The target was large ribosomal subunit protein uL29 from Berkelbacteria bacterium.

Target sequence: MSQSNKFLTSIRKYDPKKLTEEIGKRNEAIRTLRFDLGFGTVSSLKDLRVARRELAQLKTVLKEKSLAETK

Starting nanobody (VHH), numbered sequentially along the chain: DVQLQASGGGSVQAGGSLRLSCVASQNIDSFALMGWYRQVPGSQRERVALINDASTELAGSVEGRFTISRDNAKNSIYLQMNNLKPEDSAVYYCRAVSSASYWGQGTQVTVSS

The predicted pose of the binder on its target:
Amino acid sequence: MSQSNKFLTSIRKYDPKKLTEEIGKRNEAIRTLRFDLGFGTVSSLKDLRVARRELAQLKTVLKEKSLAETK
Amino acid sequence: DVQLQASGGGSVQAGGSLRLSCVASQNIDSFALMGWYRQVPGSQRERVALINDASTELAGSVEGRFTISRDNAKNSIYLQMNNLKPEDSAVYYCRAVSSASYWGQGTQVTVSS
């Protein structure tokens, strides 16, 4: 199972509250990682790419769950 | 204030194993990610492994030999290093990322051929 599939499988088990919390953490971390990358003191580009991918996946799953529960 | 305490380094012959530990001063679920990085003199710290609540990632050079794990009850992450090679020799740092990057003090790993 790829890293992306493992993450998706795990977060689909989260309730909307947990998903919202994880989105907030990713937004904060992306800001931090962009700051670190600008100083060039650590190789953070791959870390930033991972955080951005996970943020997008979390938002997608949250939207799926929100749509499923509107009825 | 976040403090990370790394330990478990040492000297080992090629093919040997070591287990690194990193203990955080707070609940590690509060971080978006944690990981292990390593540095040789004159280079940037390079990523070895990342972990969060849902997944792990390993650098290609250590995949199949290293395993990262976490224990929320102990506020800790671990790096199990098997089949160590001389090129794995470095100072290893743990990192946690949230509103800032937090770094532990390094722990030296030395692998002799």

All structures and binding effects described here were computed rather than measured.

## Trial 1: S101A

S101A was tried, and predicted binding to the target dropped. In the binder's CDR3, S101 had formed a hydrogen bond with target D36, whereas alanine only grazed target T32 and D36. Packing also shifted elsewhere, but the simplest inference was that the carboxylate had lost a useful hydroxyl partner. The starting design remained the parent sequence.

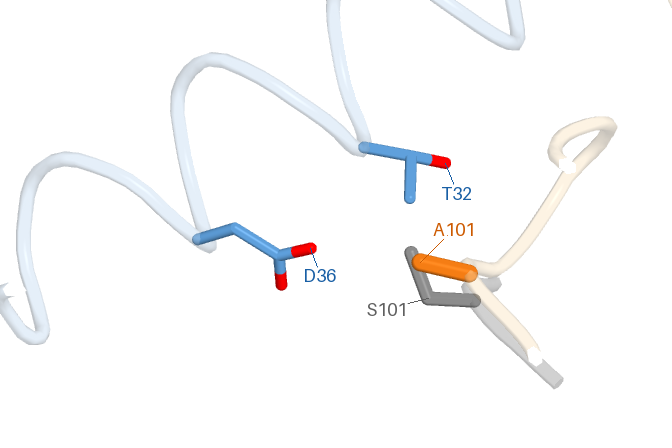
S101A is shown beside target T32 and D36, with the old side chain in gray, the new one in orange and target residues in blue. The close-ups each come from a single predicted structure, whose polar contacts are dashed; a bond that most other predictions lack is treated as absent in the text.

## Trial 2: D53E

Following D53E, the binder was predicted to bind about as strongly as before. The longer CDR2 side chain kept the hydrogen bond to target Y14 and stayed near the like charge of target E22, while its salt bridge moved from target R26 to K18. One ion pair apparently replaced another of similar worth, and the substitution was not kept.

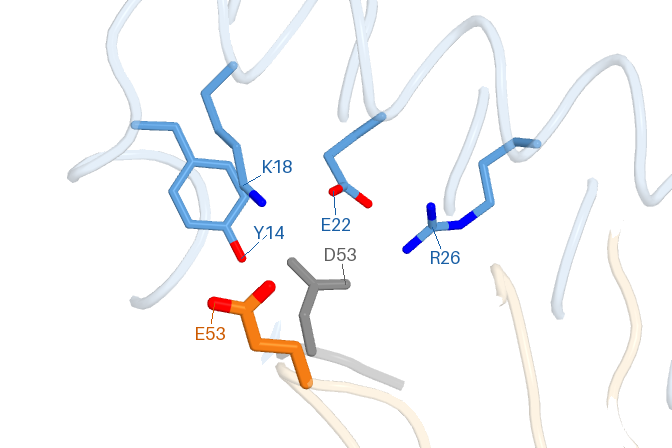
D53E is shown with target Y14, K18, E22 and R26.

## Trial 3: A32S+E57D+S101A

A32S+E57D+S101A appeared to impair modelled binding severely. No reliable pose emerged, so only the old contacts could be examined: binder A32 had rested against target K25, binder E57 had paired with target R53, and binder S101 had bonded to target D36. S101A had already been unfavorable alone, but any further cost of a polar residue at 32 or a shorter acid at 57 could not be separated. The set was discarded.

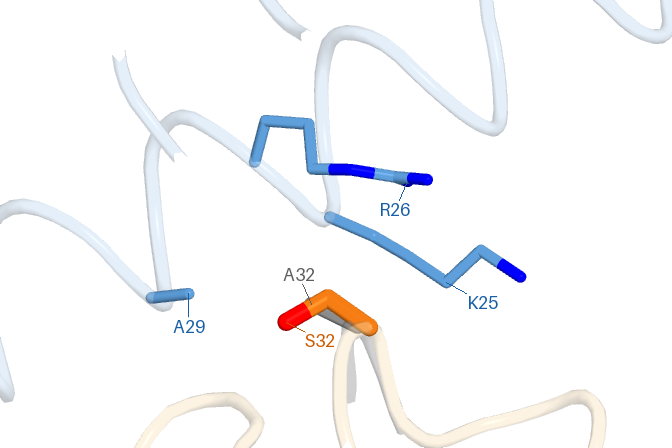
A32S is shown with target K25, R26 and A29.

## Trial 4: L33F

According to the prediction, the L33F variant bound the target better than the parent sequence. The binder's CDR1 leucine had only brushed the target's own L33, whereas phenylalanine packed against both that residue and target D47. The larger ring probably filled space that leucine had left open, outweighing the loss of packing between binder Y37 and target V42. Binder R47 also lost contact with target K46, which may have eased repulsion. L33F entered the parent sequence.

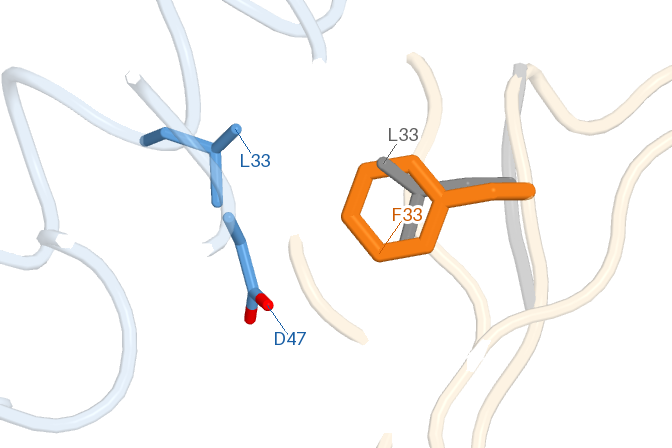
Binder L33F is shown with target L33 and D47.

## Trial 5: F33V+N52F+S99R

Had F33V+N52F+S99R been adopted, the target would have been held far more weakly, by prediction. The binder could not be placed with confidence. Valine removed the newly gained ring, phenylalanine could not reproduce the hydrogen bond from binder N52 to target E54, and arginine added bulk where binder S99 had met target E28 and T32. Any of these might have contributed.

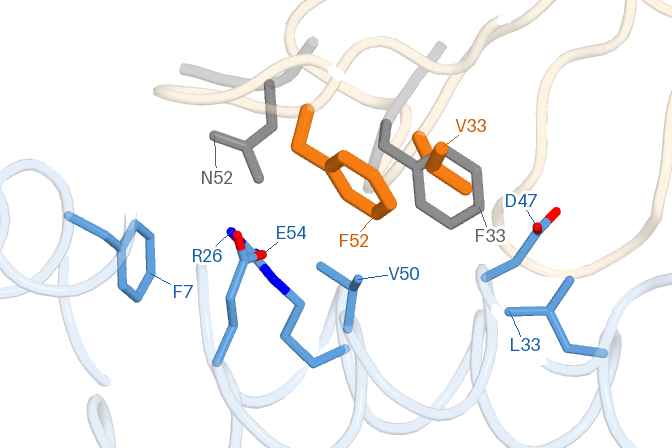
N52F and F33V are shown with target F7, R26, L33, D47, V50 and E54.

## Trial 6: F31E+L50N+A100Y

The computed affinity conferred by F31E+L50N+A100Y trailed that of the parent sequence by a wide margin. The binder took a different pose, with its E31 against target S43 and K46 and its Y100 against target K25 and R26. Binder L50 had packed against target D47 and V50, but asparagine merely skimmed target D36. Even a new salt bridge, from binder E31 to target K46, apparently did not make up for the original arrangement. Nothing was carried forward.

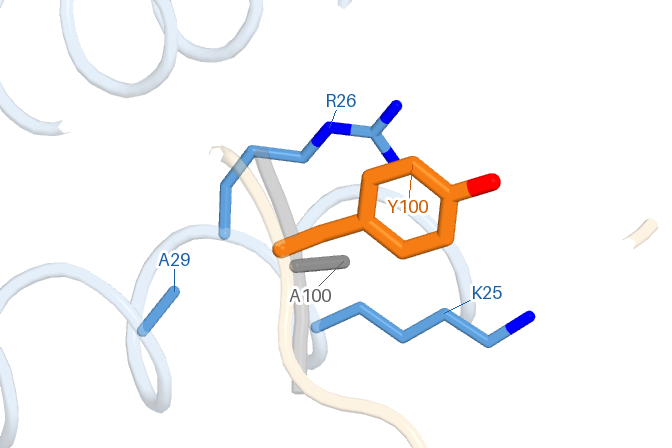
A100Y is shown with target K25, R26 and A29, with the old binder laid onto the new pose.

## Trial 7: V97I

When V97I was tried, modelled binding rose. Valine in CDR3 had touched target A29 and T32, and isoleucine also reached target L33. Binder F33 gave up its own contact with that leucine and settled against target R26, A29 and V50. One added carbon thus seemed to improve the fit both directly and through a nearby side chain. V97I joined the parent sequence.

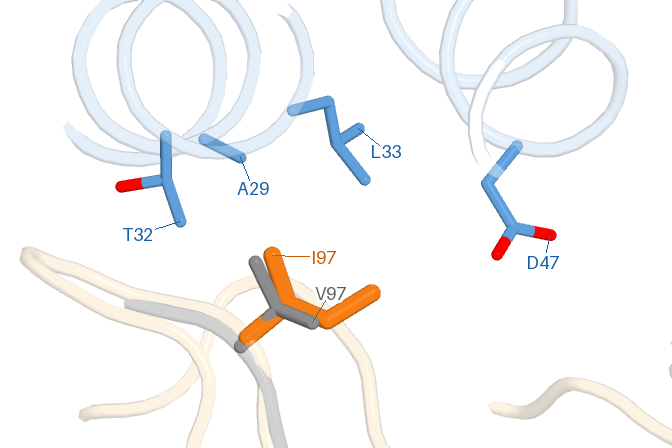
V97I is shown with target A29, T32, L33 and D47.

## Trial 8: D29N

After D29N, predicted binding was about as strong as before. Both versions of this CDR1 residue made a hydrogen bond to target K25 through the binder's backbone, which probably explained why the side-chain charge mattered little. The parent sequence kept D29.

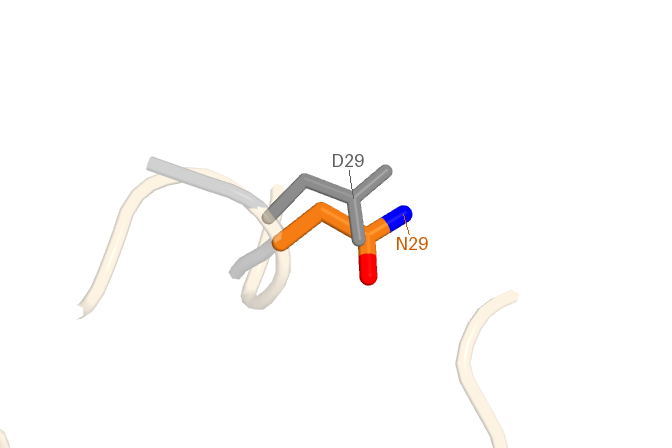
D29N is shown with no target residue close enough to be drawn.

## Trial 9: I97P

I97P appeared, in the prediction, to weaken binding greatly. Proline still met target A29 and L33 but lost target T32. Binder F33 left target R26, A29 and V50 for D47, while binder A32 gained contact with target R26. Proline restricts the backbone and lacks an amide hydrogen, so it may have distorted the start of CDR3 as well as the surrounding packing. Isoleucine stayed.

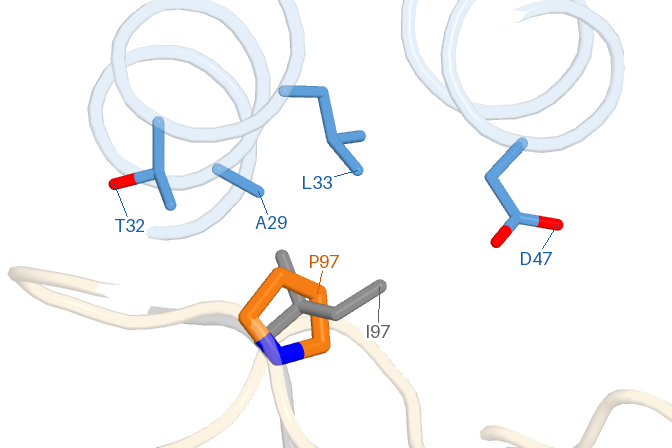
I97P is shown with target A29, T32, L33 and D47.

## Trial 10: S30H

The S30H variant was predicted to bind much like the parent sequence. Serine and histidine alike made only glancing contact with target K25, suggesting that this CDR1 position lay too far out for the ring to find a partner. The substitution was not retained.

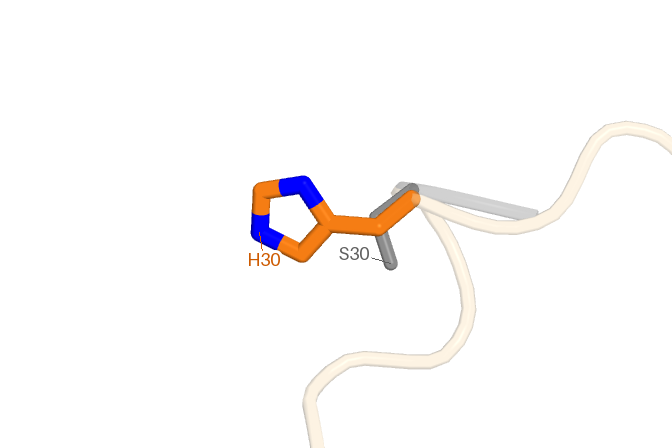
S30H is shown without target residues, none being near enough to draw.

## Trial 11: A100Y

With A100Y adopted, the target would have been held about equally tightly, according to the model. The hydrogen bond from this CDR3 residue's backbone to target T32 survived, and the ring added no contact. This tolerance suggested that A100Y alone had not caused the loss in trial 6, although the parent sequence had since changed. Alanine was kept.

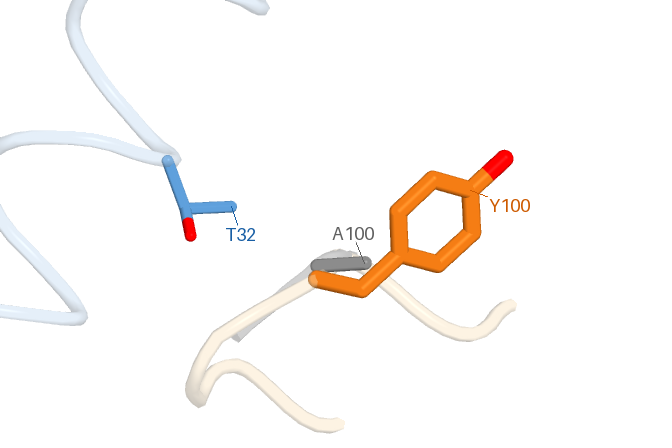
A100Y is shown with target T32.

## Trial 12: D29S+S30G+S101G

The predicted affinity of D29S+S30G+S101G fell short of that of the parent sequence. Binder S29 preserved the backbone hydrogen bond to target K25, and binder G30 remained marginal, but binder G101 lost the hydrogen bond to target D36. That loss echoed trial 1 and offered a likely explanation, although the glycines might also have loosened their loops. The set was dropped.

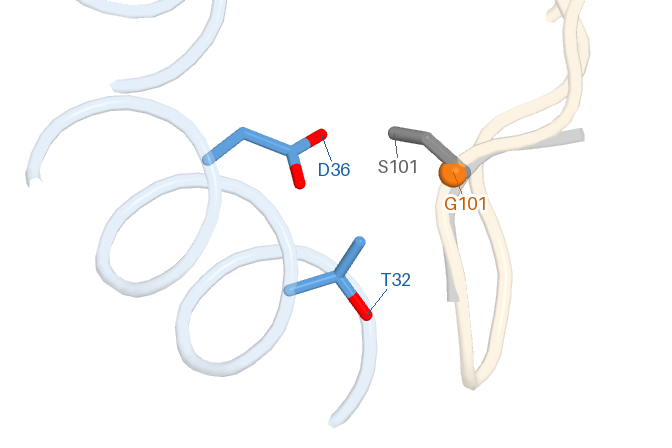
S101G is shown with target T32 and D36.

## Trial 13: A32D

A32D appeared to damage computed binding severely. The small methyl group of binder A32 had lain against target K25, and with aspartate there was no dependable pose to inspect. Although a nearby lysine might seem to invite an acid, the site may have been too tight or too shielded from water for a carboxylate. The parent sequence was unchanged.

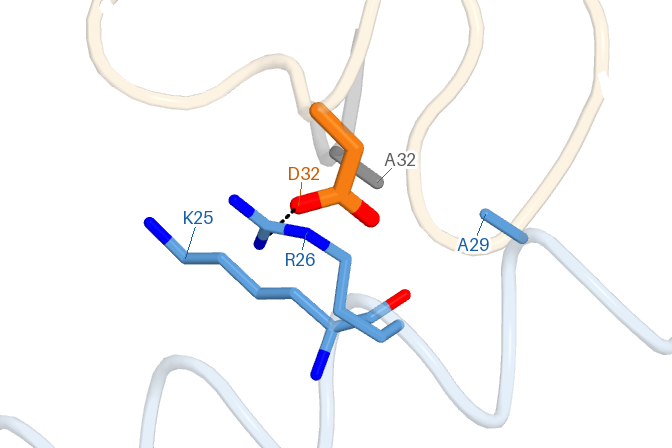
A32D is shown with target K25, R26 and A29.

## Trial 14: L50D

By prediction, the L50D variant bound worse than the parent sequence. Leucine in CDR2 had packed against target D47 and V50. Aspartate gave up that packing and brought a negative charge close to target D47, so lost nonpolar contact and repulsion probably acted together. Leucine was retained.

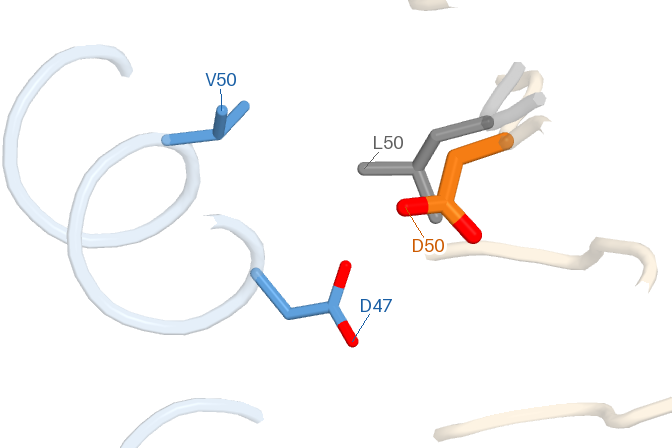
L50D is shown with target D47 and V50.

## Trial 15: A54D+T56I+S99T

With A54D+T56I+S99T in place, the target was expected to be held more tightly. In CDR2, A54 had touched only target F7. Aspartate packed against target F7, S10, I11 and Y14 and formed hydrogen bonds with S10 and Y14, despite the nearby negative charge of target E22.

Binder T56 had scarcely reached target Q3, and isoleucine found no lasting contact. Binder T99 kept the backbone hydrogen bond to target T32 but lost the packing against target E28. The contacts pointed to A54D as the likeliest source of the gain, though it was not tested alone. All three substitutions entered the parent sequence.

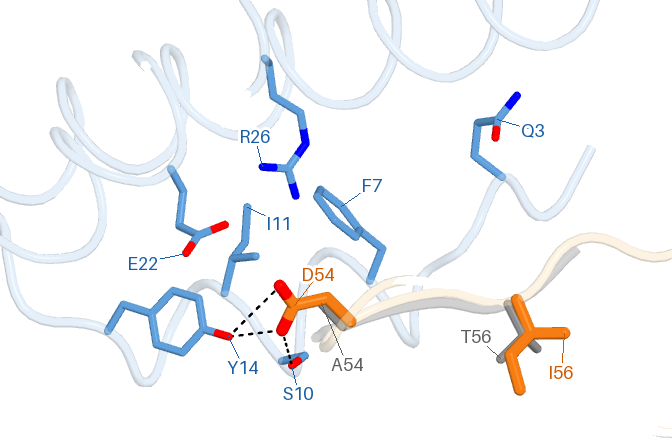
A54D and T56I are shown with target Q3, F7, S10, I11, Y14, E22 and R26.

## Trial 16: N52L

N52L was tried, and predicted binding fell sharply. Binder N52 had formed a hydrogen bond with target E54, and the variant yielded no trustworthy pose. Leucine is similar in size to asparagine, but its side chain cannot donate a hydrogen bond. The target carboxylate probably needed a polar partner, a reading also consistent with N52F in trial 5. Asparagine stayed.

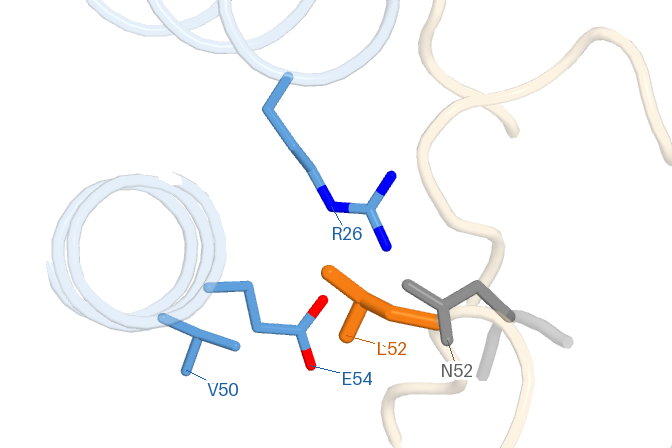
N52L is shown with target R26, V50 and E54.

## Trial 17: F31W

Following F31W, the binder was modelled as binding far more weakly. Phenylalanine in CDR1 had only grazed target K25, and tryptophan made no persistent contact, so the local contacts did not explain so large a loss. The backbone hydrogen bond from binder A100 to target T32 also disappeared, hinting at an indirect effect on CDR3. The substitution was rejected.

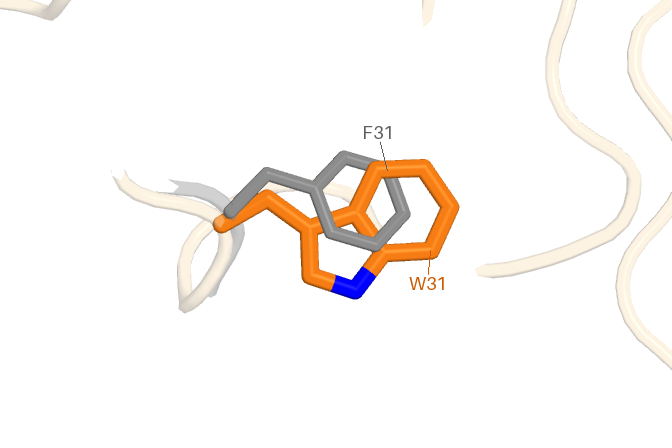
F31W is shown with no target residue near enough to appear.

## Trial 18: L50I+D54A+S101T

L50I+D54A+S101T appeared to reduce predicted binding. Binder I50 still packed against target D47 and V50, and binder T101 still bonded to target D36. Alanine at binder position 54, however, kept only target F7 and lost the hydrogen bonds to target S10 and Y14, although binder D53 picked up a bond to Y14. This supported a role for aspartate at 54 without excluding costs from the other substitutions. None was kept.

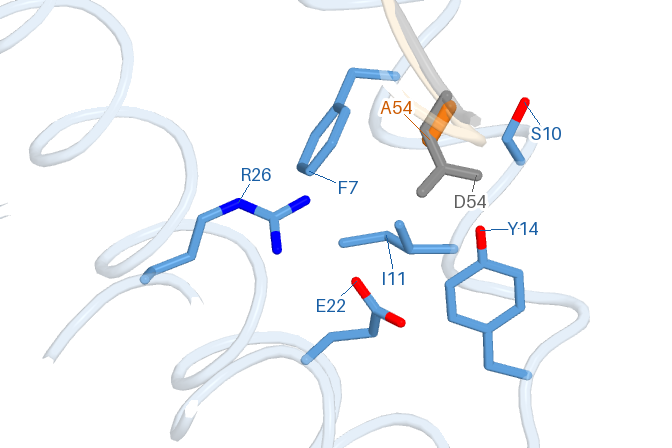
D54A is shown with target F7, S10, I11, Y14, E22 and R26.

## The resulting design

The best design was that of trial 15, carrying L33F+A54D+T56I+V97I+S99T relative to the start. It was predicted to bind far better than the starting nanobody, and its interface was modelled with confidence.

Final sequence: DVQLQASGGGSVQAGGSLRLSCVASQNIDSFAFMGWYRQVPGSQRERVALINDDSIELAGSVEGRFTISRDNAKNSIYLQMNNLKPEDSAVYYCRAISTASYWGQGTQVTVSS

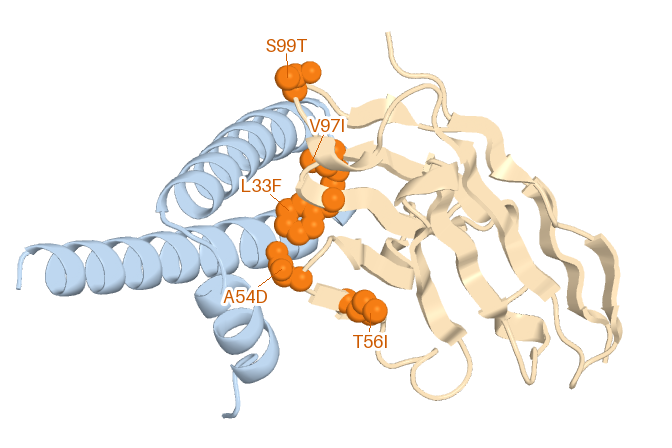
The whole final complex is shown with the target in pale blue, the binder in pale orange and the side chains that differ from the start as orange spheres.

## What the target favored

The predictions favored well-fitted nonpolar side chains against the target's helices. In the final complex, binder F33 lay against target R26, A29, V50, A51 and E54, binder I97 against target A29 and L33, and binder L50 against target D47 and V50. A small alanine at binder position 32 suited the contact with target K25.

Around this packing, they favored hydrogen-bond donors facing the target's acids, notably binder N52 at target E54 and a hydroxyl at binder position 101 for target D36. Aspartate at binder position 54 probably helped by engaging target S10 and Y14. Binder R95 paired with target D36 and D47, binder R47 with target D47, and binder E57 with target R53, although none of these salt bridges was tested alone. Binder residues 98 to 100 held target T32 through their backbone, and the single substitutions at binder positions 29, 30, 53 and 100 made little difference.

The changes to avoid in the binder, by prediction, were aspartate at 32 or 50, a nonpolar residue at 52, proline at 97, loss of the hydroxyl at 101, and tryptophan at 31, even though that position hardly touched the target.